A surface that mixes leucines and aromatic rings with charged side chains poses a double problem: a binder must bury the greasy groups without leaving charges stranded away from water. Here that surface belongs to a Fis family transcriptional regulator from Paraburkholderia, possibly one domain of it, and the binder has 69 residues and two helices.

Target sequence: MRTVYVAWFLQQAGYGDEPLELYKLAEYAVEAALTLAHESGEWRLADDALPVFEKLLALHDSQLAVAPLHKVVDAERRLARFLHGTASSPIPEGE

Starting binder: SPEEGFEEMLRDVVEEFLRRARRAAEEAAEEEDEEEALRRIARALLRLSIAVTALLSDIYSDFLRRYLP

Backbone model:
């Protein structure tokens, strides 16, 4: 989930221009994998998750090539603050 | 073991991402200098393998944090 949320925070900082849906689908795919592993002990990604992660990873690669290091550190710190908070997701429901 | 199941999935997913990326890059390279295109593809595939591995390792870390004390 770290890569999904860091990519989201970097986009909010001005790095990337992907639709909100990409982040929602990526988050759902990670949650589905975690649920499956917890309930069954099986590690598997759904076939429809692969194209979503391809897009996310291409975006994140571009973000890391362009973003100054302090912006990446800031995104990691936002992730750390989120993980200590009470919200279930930093990604909004419907924009 | 649970770790072996994850490592098997990691290997399978990385191979699939690399296969898809290589296919797409080879189609694009038909329009460019072959030597430069191959060098670009090799760098892209290496970066992708690192990125996919990191993504999946983060999911494993999420599992440990969430379900194992």
């Amino acid at each position: 989930m770290r890569t999904v949320y860091v990519a989201w925070f970097l986009q909010q900082a001005g790095y990337g221009d992907e639709p909100l849906e990409l982040y929602k689908l990526a988050e759902y795919a990670v949650e589905a994998a975690l649920t499956l592993a917890h309930e069954s002990g099986e590690w598997r990604l759904a076939d429809d998750a692969l194209p979503v992660f391809e897009k996310l990873l291409a975006l994140h690669d571009s973000q890391l090539a362009v973003a100054p290091l302090h912006k990446v550190v800031d995104a990691e710190r936002r992730l750390a603050r989120f993980l200590h908070g009470t919200a279930s997701s930093p990604i909004p429901e419907g924009e | 073991s649970p770790e072996e199941g994850f490592e098997e999935m990691l290997r399978d997913v990385v191979e699939e991402f690399l296969r898809r990326a290589r296919r797409a890059a080879e189609e694009a390279a038909e329009e460019e200098d072959e030597e430069e295109a191959l060098r670009r593809i090799a760098r892209a595939l290496l970066r992708l393998s690192i990125a996919v591995t990191a993504l999946l390792s983060d999911i494993y870390s999420d599992f440990l944090r969430r379900y194992l004390p």

Nothing here is measured: the structures are modelled, and each substitution's effect is inferred from the predicted interface. Every variant is built on and compared with the incumbent, the best design so far. Residues are the binder's unless assigned to the target.

Q: Phe6, in the first helix, rests against the target's Trp43. Would you expect Phe6Ile to destabilise the complex?

A: Yes, the complex is predicted to be less stable, and Phe6 stays. Isoleucine still reaches the tryptophan, but Ile59 loses touch with it as other contacts rearrange. A flat ring may suit the target's indole better than a branched chain does.

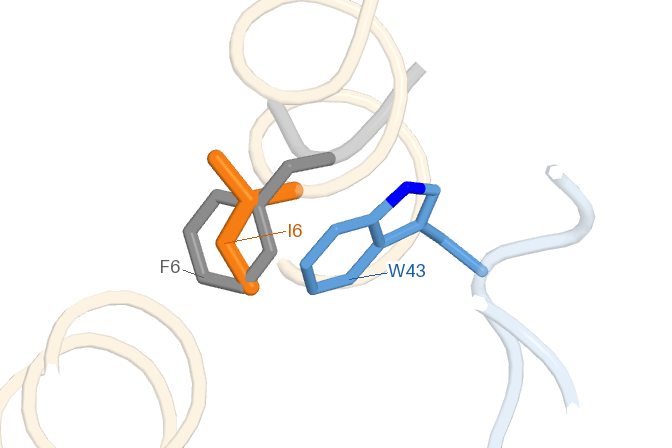
Phe6Ile beside target Trp43, with the old side chain gray, the new one orange and target residues blue. Throughout, dashed lines are the polar contacts of just the one model drawn; the discussion ignores those that don't recur across predictions.

Q: Glu16 grazes the target's Leu50 and Ala51 its Leu57, while Phe63, in the second helix, nestles among its Leu34, Ala37, His38 and Trp43. Does Glu16Asp/Ala51Val/Phe63Met hurt predicted binding?

A: Yes, badly, and the variant is dropped. No reliable bound arrangement emerges. Losing the well-surrounded Phe63 ring is a plausible cause, though the substitutions cannot be separated.

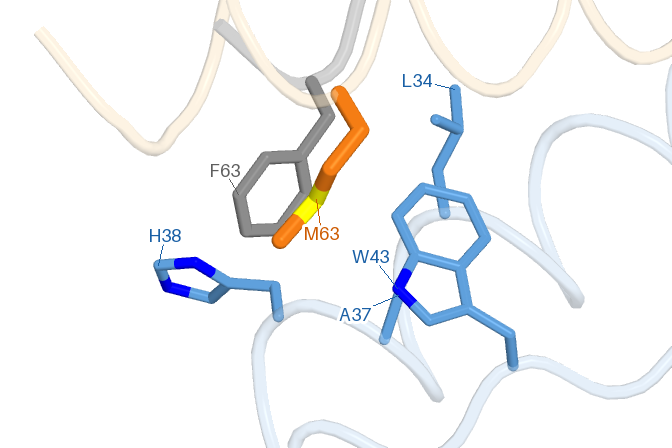
Phe63Met with target Leu34, Ala37, His38 and Trp43.

Q: Phe17, in the first helix, lies against the target's Leu50, Phe53 and Glu54, and Tyr67 against its His38. Glu34 and Ile41 make no lasting target contact. Does Phe17Leu/Glu34Pro/Ile41Val/Tyr67Phe weaken or strengthen the modelled association?

A: It weakens it greatly, so the incumbent stands. Phe67 keeps its contact, but Leu17 only brushes the target's Leu50 and Glu54, and Val13 loses the target's Leu45. The smaller leucine may leave this patch underfilled.

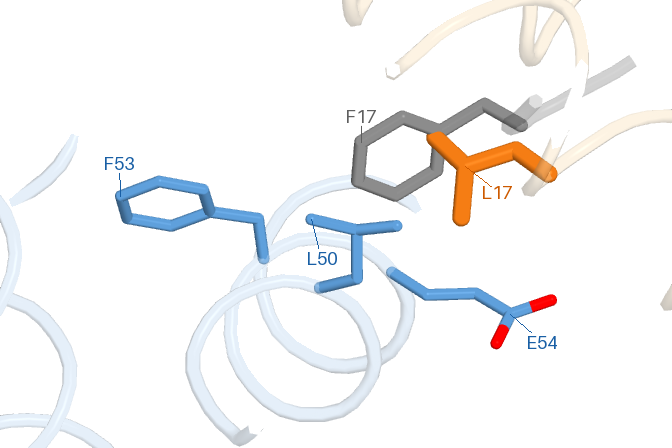
Phe17Leu with target Leu50, Phe53 and Glu54.

Q: Gly5 just reaches the target's Trp43, Met9 contacts its Trp43 and Arg44, and Phe17 covers the patch around its Phe53. Is Gly5Ala/Met9Tyr/Phe17Val predicted to bind worse?

A: Yes, far worse, and it is discarded. The binder cannot be placed with confidence. Added bulk beside the target's loop could be responsible, as could lost bulk at position 17.

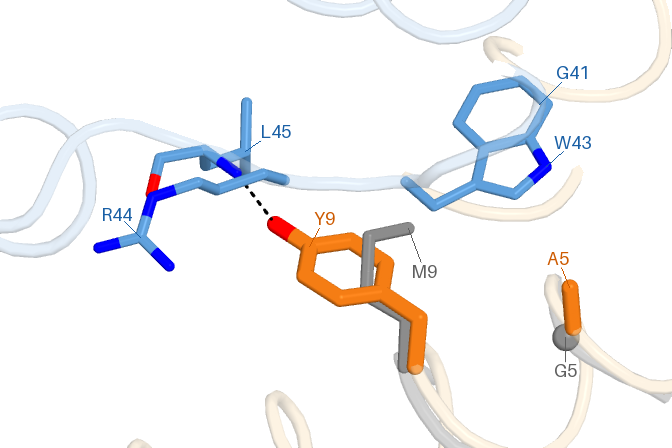
Met9Tyr and Gly5Ala with target Gly41, Trp43, Arg44 and Leu45.

Q: Leu18, in the first helix, has no steady contact with the target. Would you expect Leu18Ala to destabilise the complex?

A: Yes, predicted stability falls, and Leu18 is retained. Alanine makes no contact either, yet Val13 loses the target's Leu45 and Arg20 lies less snugly against its Glu54. Leucine may help hold the binder's own helices in position.

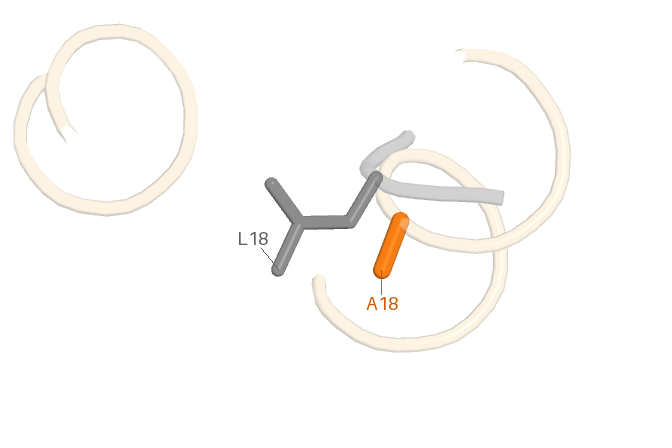
Leu18Ala, with no target residue close enough to draw.

Q: Gly5 skims the target's Trp43 and Tyr60 leans on it, while Leu55, in the second helix, meets its Thr3, Phe53 and Leu57. Does Gly5Ala/Leu55Glu/Tyr60Phe hurt predicted binding?

A: Yes, severely, and nothing is carried forward. The model finds no dependable complex. Burying glutamate's charge among nonpolar side chains is the likeliest cost, although this variant does not isolate it.

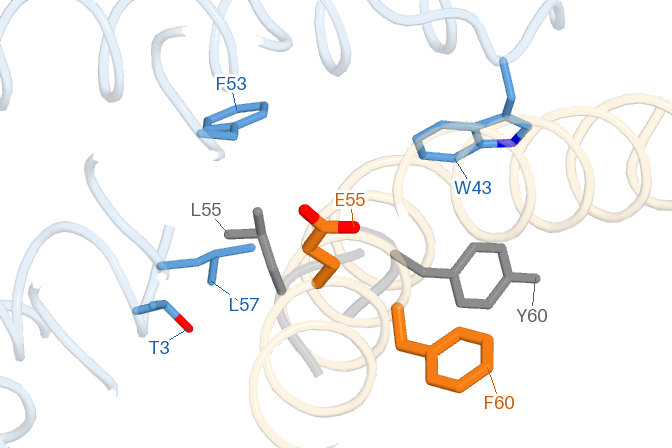
Leu55Glu and Tyr60Phe laid onto the earlier design's pose, with target Thr3, Trp43, Phe53 and Leu57.

Q: Pro2, at the start of the first helix, makes only glancing contact with the target's Trp43. Does Pro2Ile weaken or strengthen the modelled association?

A: It strengthens it, and this variant becomes the incumbent. Ile2 settles against the target's Gly41 and Trp43 and forms a backbone hydrogen bond with the latter. Isoleucine offers nonpolar surface and the backbone NH that proline lacks, and either could explain the gain.

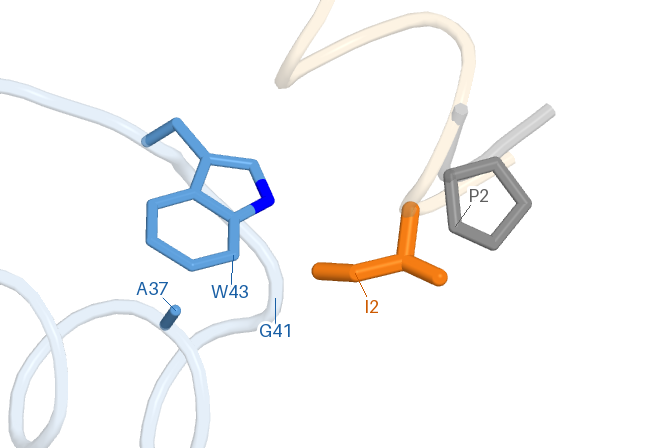
Pro2Ile with target Ala37, Gly41 and Trp43.

Q: Arg47 forms a salt bridge with the target's Asp61, and Leu56 brushes its Leu45. Leu55 sits by the target's Phe53 and Leu57, and Phe63 among its Leu34, Ala37, His38 and Trp43. Is Arg47Gln/Leu55Ile/Leu56Ile/Phe63Leu predicted to bind worse?

A: Yes, much worse, so the incumbent remains. No trustworthy placement is found. The variant gives up a charge and a ring and adds β-branched residues to a helix, any of which could contribute.

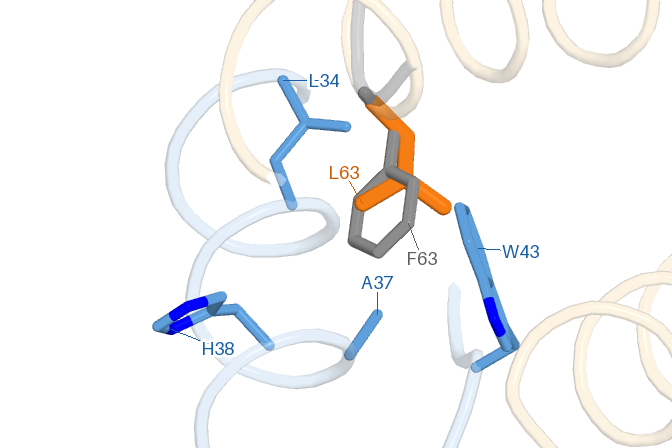
Phe63Leu with target Leu34, Ala37, His38 and Trp43.

Q: Phe17 still contacts the target's Leu50, Phe53 and Glu54. Would you expect Phe17Leu alone to destabilise the complex?

A: Yes, the predicted loss is large, and the substitution is rejected. Leu17 holds the target's Leu50 and Glu54 but misses its Phe53, while Val13 gains its Leu50. With these neighbours, leucine seems too small to fill the ring's space.

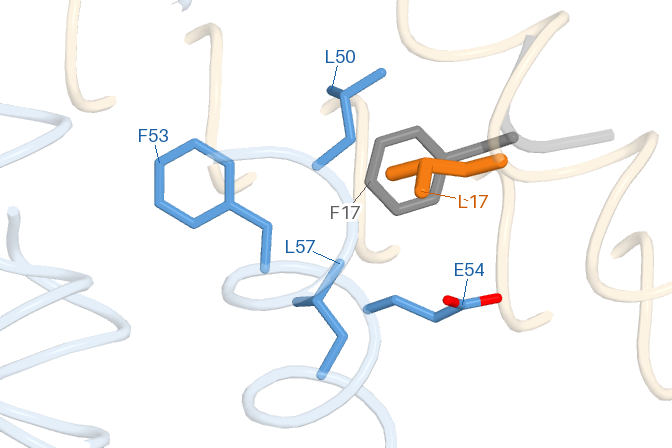
Phe17Leu with target Leu50, Phe53, Glu54 and Leu57.

Q: Gly5, which has no side chain, lies at the edge of the target's Trp43. Does Gly5Phe hurt predicted binding?

A: Yes, greatly, and glycine stays. The model no longer settles on a bound arrangement, perhaps because the helix passes too close to the target's loop to admit a ring.

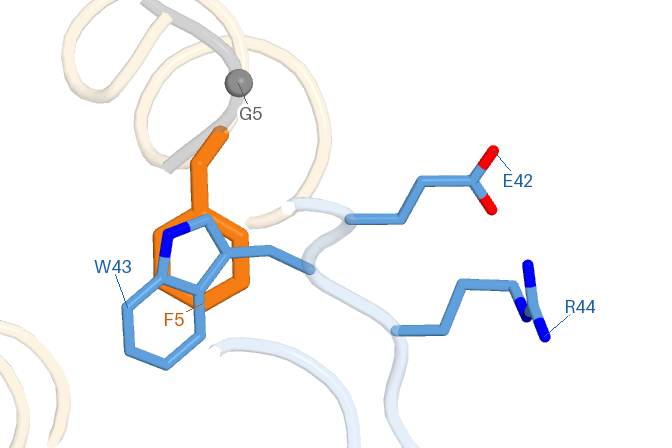
Gly5Phe laid onto the earlier design's pose, with target Glu42, Trp43 and Arg44.

Q: Met9 contacts the target's Trp43 and Arg44, Arg20 forms a salt bridge with its Glu54, and Leu56 grazes its Leu45. Does Met9Ala/Arg20Phe/Leu56Ile weaken or strengthen the modelled association?

A: It weakens it sharply and is set aside. The binder shifts: Ala9 keeps only the tryptophan, Phe20 and Ile56 make no steady contact, and Ile2 loses its hold. Removing methionine's reach and arginine's charge together may leave the first helix poorly anchored.

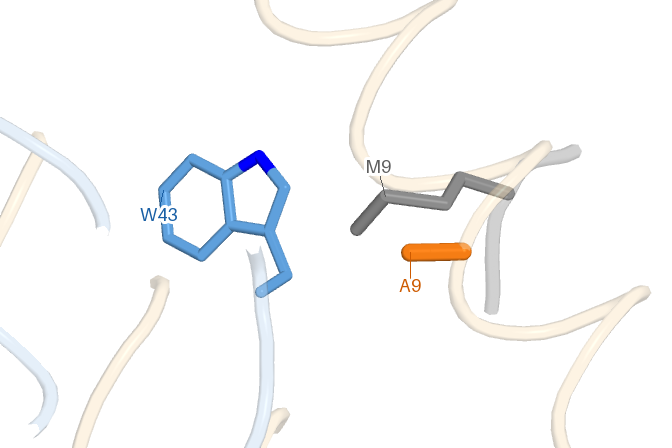
Met9Ala with target Trp43, the old binder laid onto the new pose.

Q: In the second helix, Ala51 and Leu56 lightly touch the target's Leu57 and Leu45 respectively, and Asp58 lies against its Arg2. Is Ala51Gln/Leu56Phe/Asp58Asn predicted to bind worse?

A: Yes, far worse, and the incumbent is unchanged. No credible complex appears. Crowding by larger side chains is one possibility, and losing a negative charge beside the arginine is another.

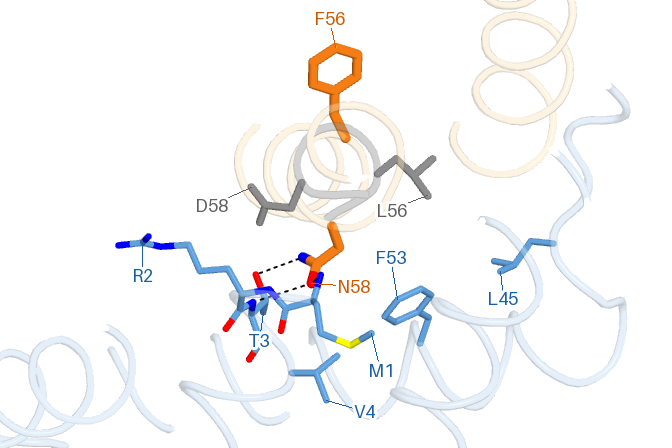
Asp58Asn and Leu56Phe with target Met1, Arg2, Thr3, Val4, Leu45 and Phe53.

Q: The binder's Glu31, in the loop between its helices, makes no lasting target contact. Would you expect Glu31Gly to destabilise the complex?

A: No, the complex is predicted to be more stable, and Gly31 joins the incumbent. It stays clear of the target too, so contacts do not explain the gain. Glycine may ease the turn.

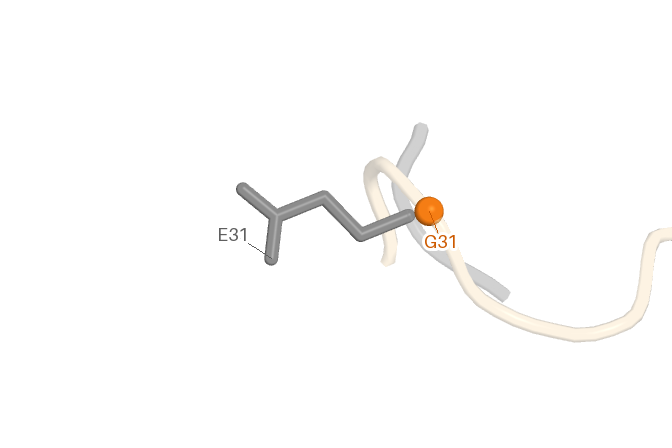
Glu31Gly, with no target residue near enough to show.

Q: Glu30 in the loop and Leu38 in the second helix have no steady target contact, while Tyr67 rests on the target's His38. Does Glu30Arg/Leu38Arg/Tyr67Phe hurt predicted binding?

A: No, it helps, and all three are kept. Phe67 preserves the histidine contact, suggesting that the hydroxyl is dispensable, and neither arginine engages the target. Added positive charge might suit this acidic protein, but the contacts offer no explanation.

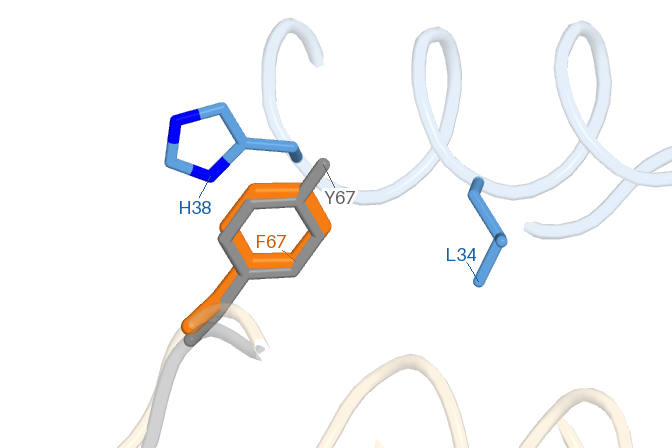
Tyr67Phe with target Leu34 and His38.

Q: Phe17 contacts the target's Leu50, Phe53 and Glu54. On the second helix, Leu48 has no steady contact, Val52 meets the target's Leu57, and Leu56 skims its Leu45. Does Phe17Leu/Leu48Met/Val52Ala/Leu56Met weaken or strengthen the modelled association?

A: It strengthens it, giving a new incumbent. Leu17 now reaches the target's Phe53 and Glu54, Met48 takes up its Leu57 as Ala52 recedes, and Met56 rests on its Leu45. Val13 and Arg20 gain the target's Leu50 and Pro51 respectively. Since Phe17Leu alone is predicted to be harmful, the group probably repacks in a way that accommodates leucine.

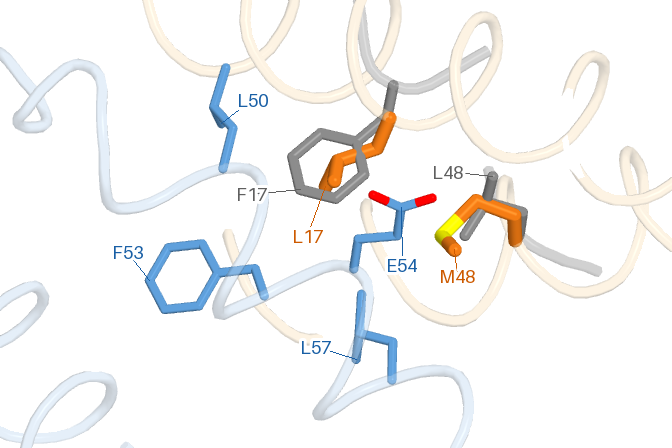
Phe17Leu and Leu48Met with target Leu50, Phe53, Glu54 and Leu57.

Q: Arg20 touches the target's Pro51 and pairs with its Glu54, Ala52 grazes its Leu57, and Leu55 contacts its Phe53 and Leu57. Is Arg20Tyr/Ala52Val/Leu55Phe predicted to bind worse?

A: Yes, much worse, and it is not kept. Val52 contacts the target's Leu57 and Phe55 adds its Thr3, but the salt bridges to its Glu54 and Arg2 vanish. Val13 and Leu17 also lose the target's Leu45 and Phe53 respectively. Tyrosine cannot replace arginine's charge, and the extra bulk may prop the surfaces apart.

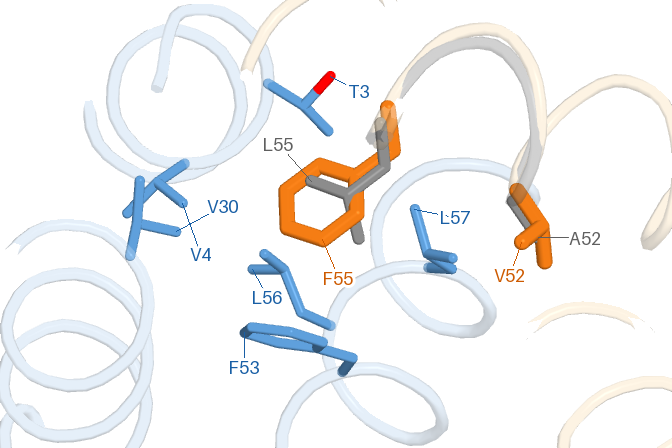
Leu55Phe and Ala52Val with target Thr3, Val4, Val30, Phe53, Leu56 and Leu57.

The best design carries Pro2Ile/Phe17Leu/Glu30Arg/Glu31Gly/Leu38Arg/Leu48Met/Val52Ala/Leu56Met/Tyr67Phe. Its interface is confidently modelled, and it is predicted to bind far better than the starting design.

Final binder: SIEEGFEEMLRDVVEELLRRARRAAEEAARGEDEEEARRRIARALLRMSIAATALMSDIYSDFLRRFLP

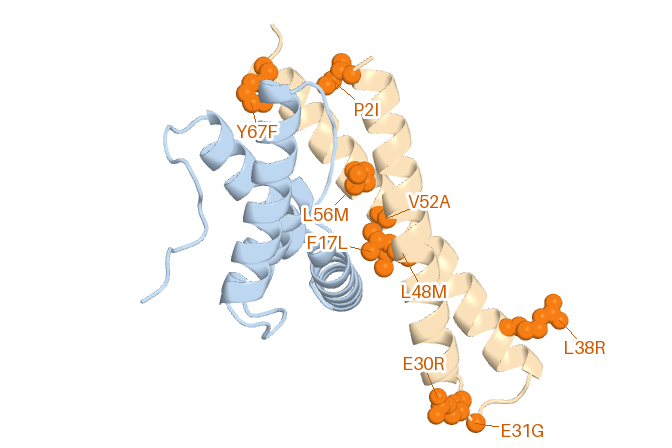
The final complex, with the target pale blue, the binder pale orange and side chains that differ from the start as orange spheres.

The predictions favor a largely nonpolar collar around the target's Trp43, made of Ile2 with its backbone hydrogen bond, Phe6, Met9, Ile59, Tyr60 and Phe63. Rings at positions 63 and 67 cover the target's Leu34 and His38. Its Leu45, Leu50, Phe53 and Leu57 take aliphatic side chains fitted as a group: Val13, Leu17, Met48, Leu55 and Met56, with small residues at 51 and 52.

The favored design also pairs Arg20, Arg47, Asp58 and Arg66 with the target's Glu54, Asp61, Arg2 and Glu31 respectively, though no variant tests these salt bridges singly. Away from the interface, the predictions favor Leu18 and Gly31. They argue against a ring at position 5, isoleucine at 6 and shrinking Phe17 on its own. Less certainly, because those substitutions come in groups, they discourage replacing Leu55 or Phe63 and neutralising the paired charges.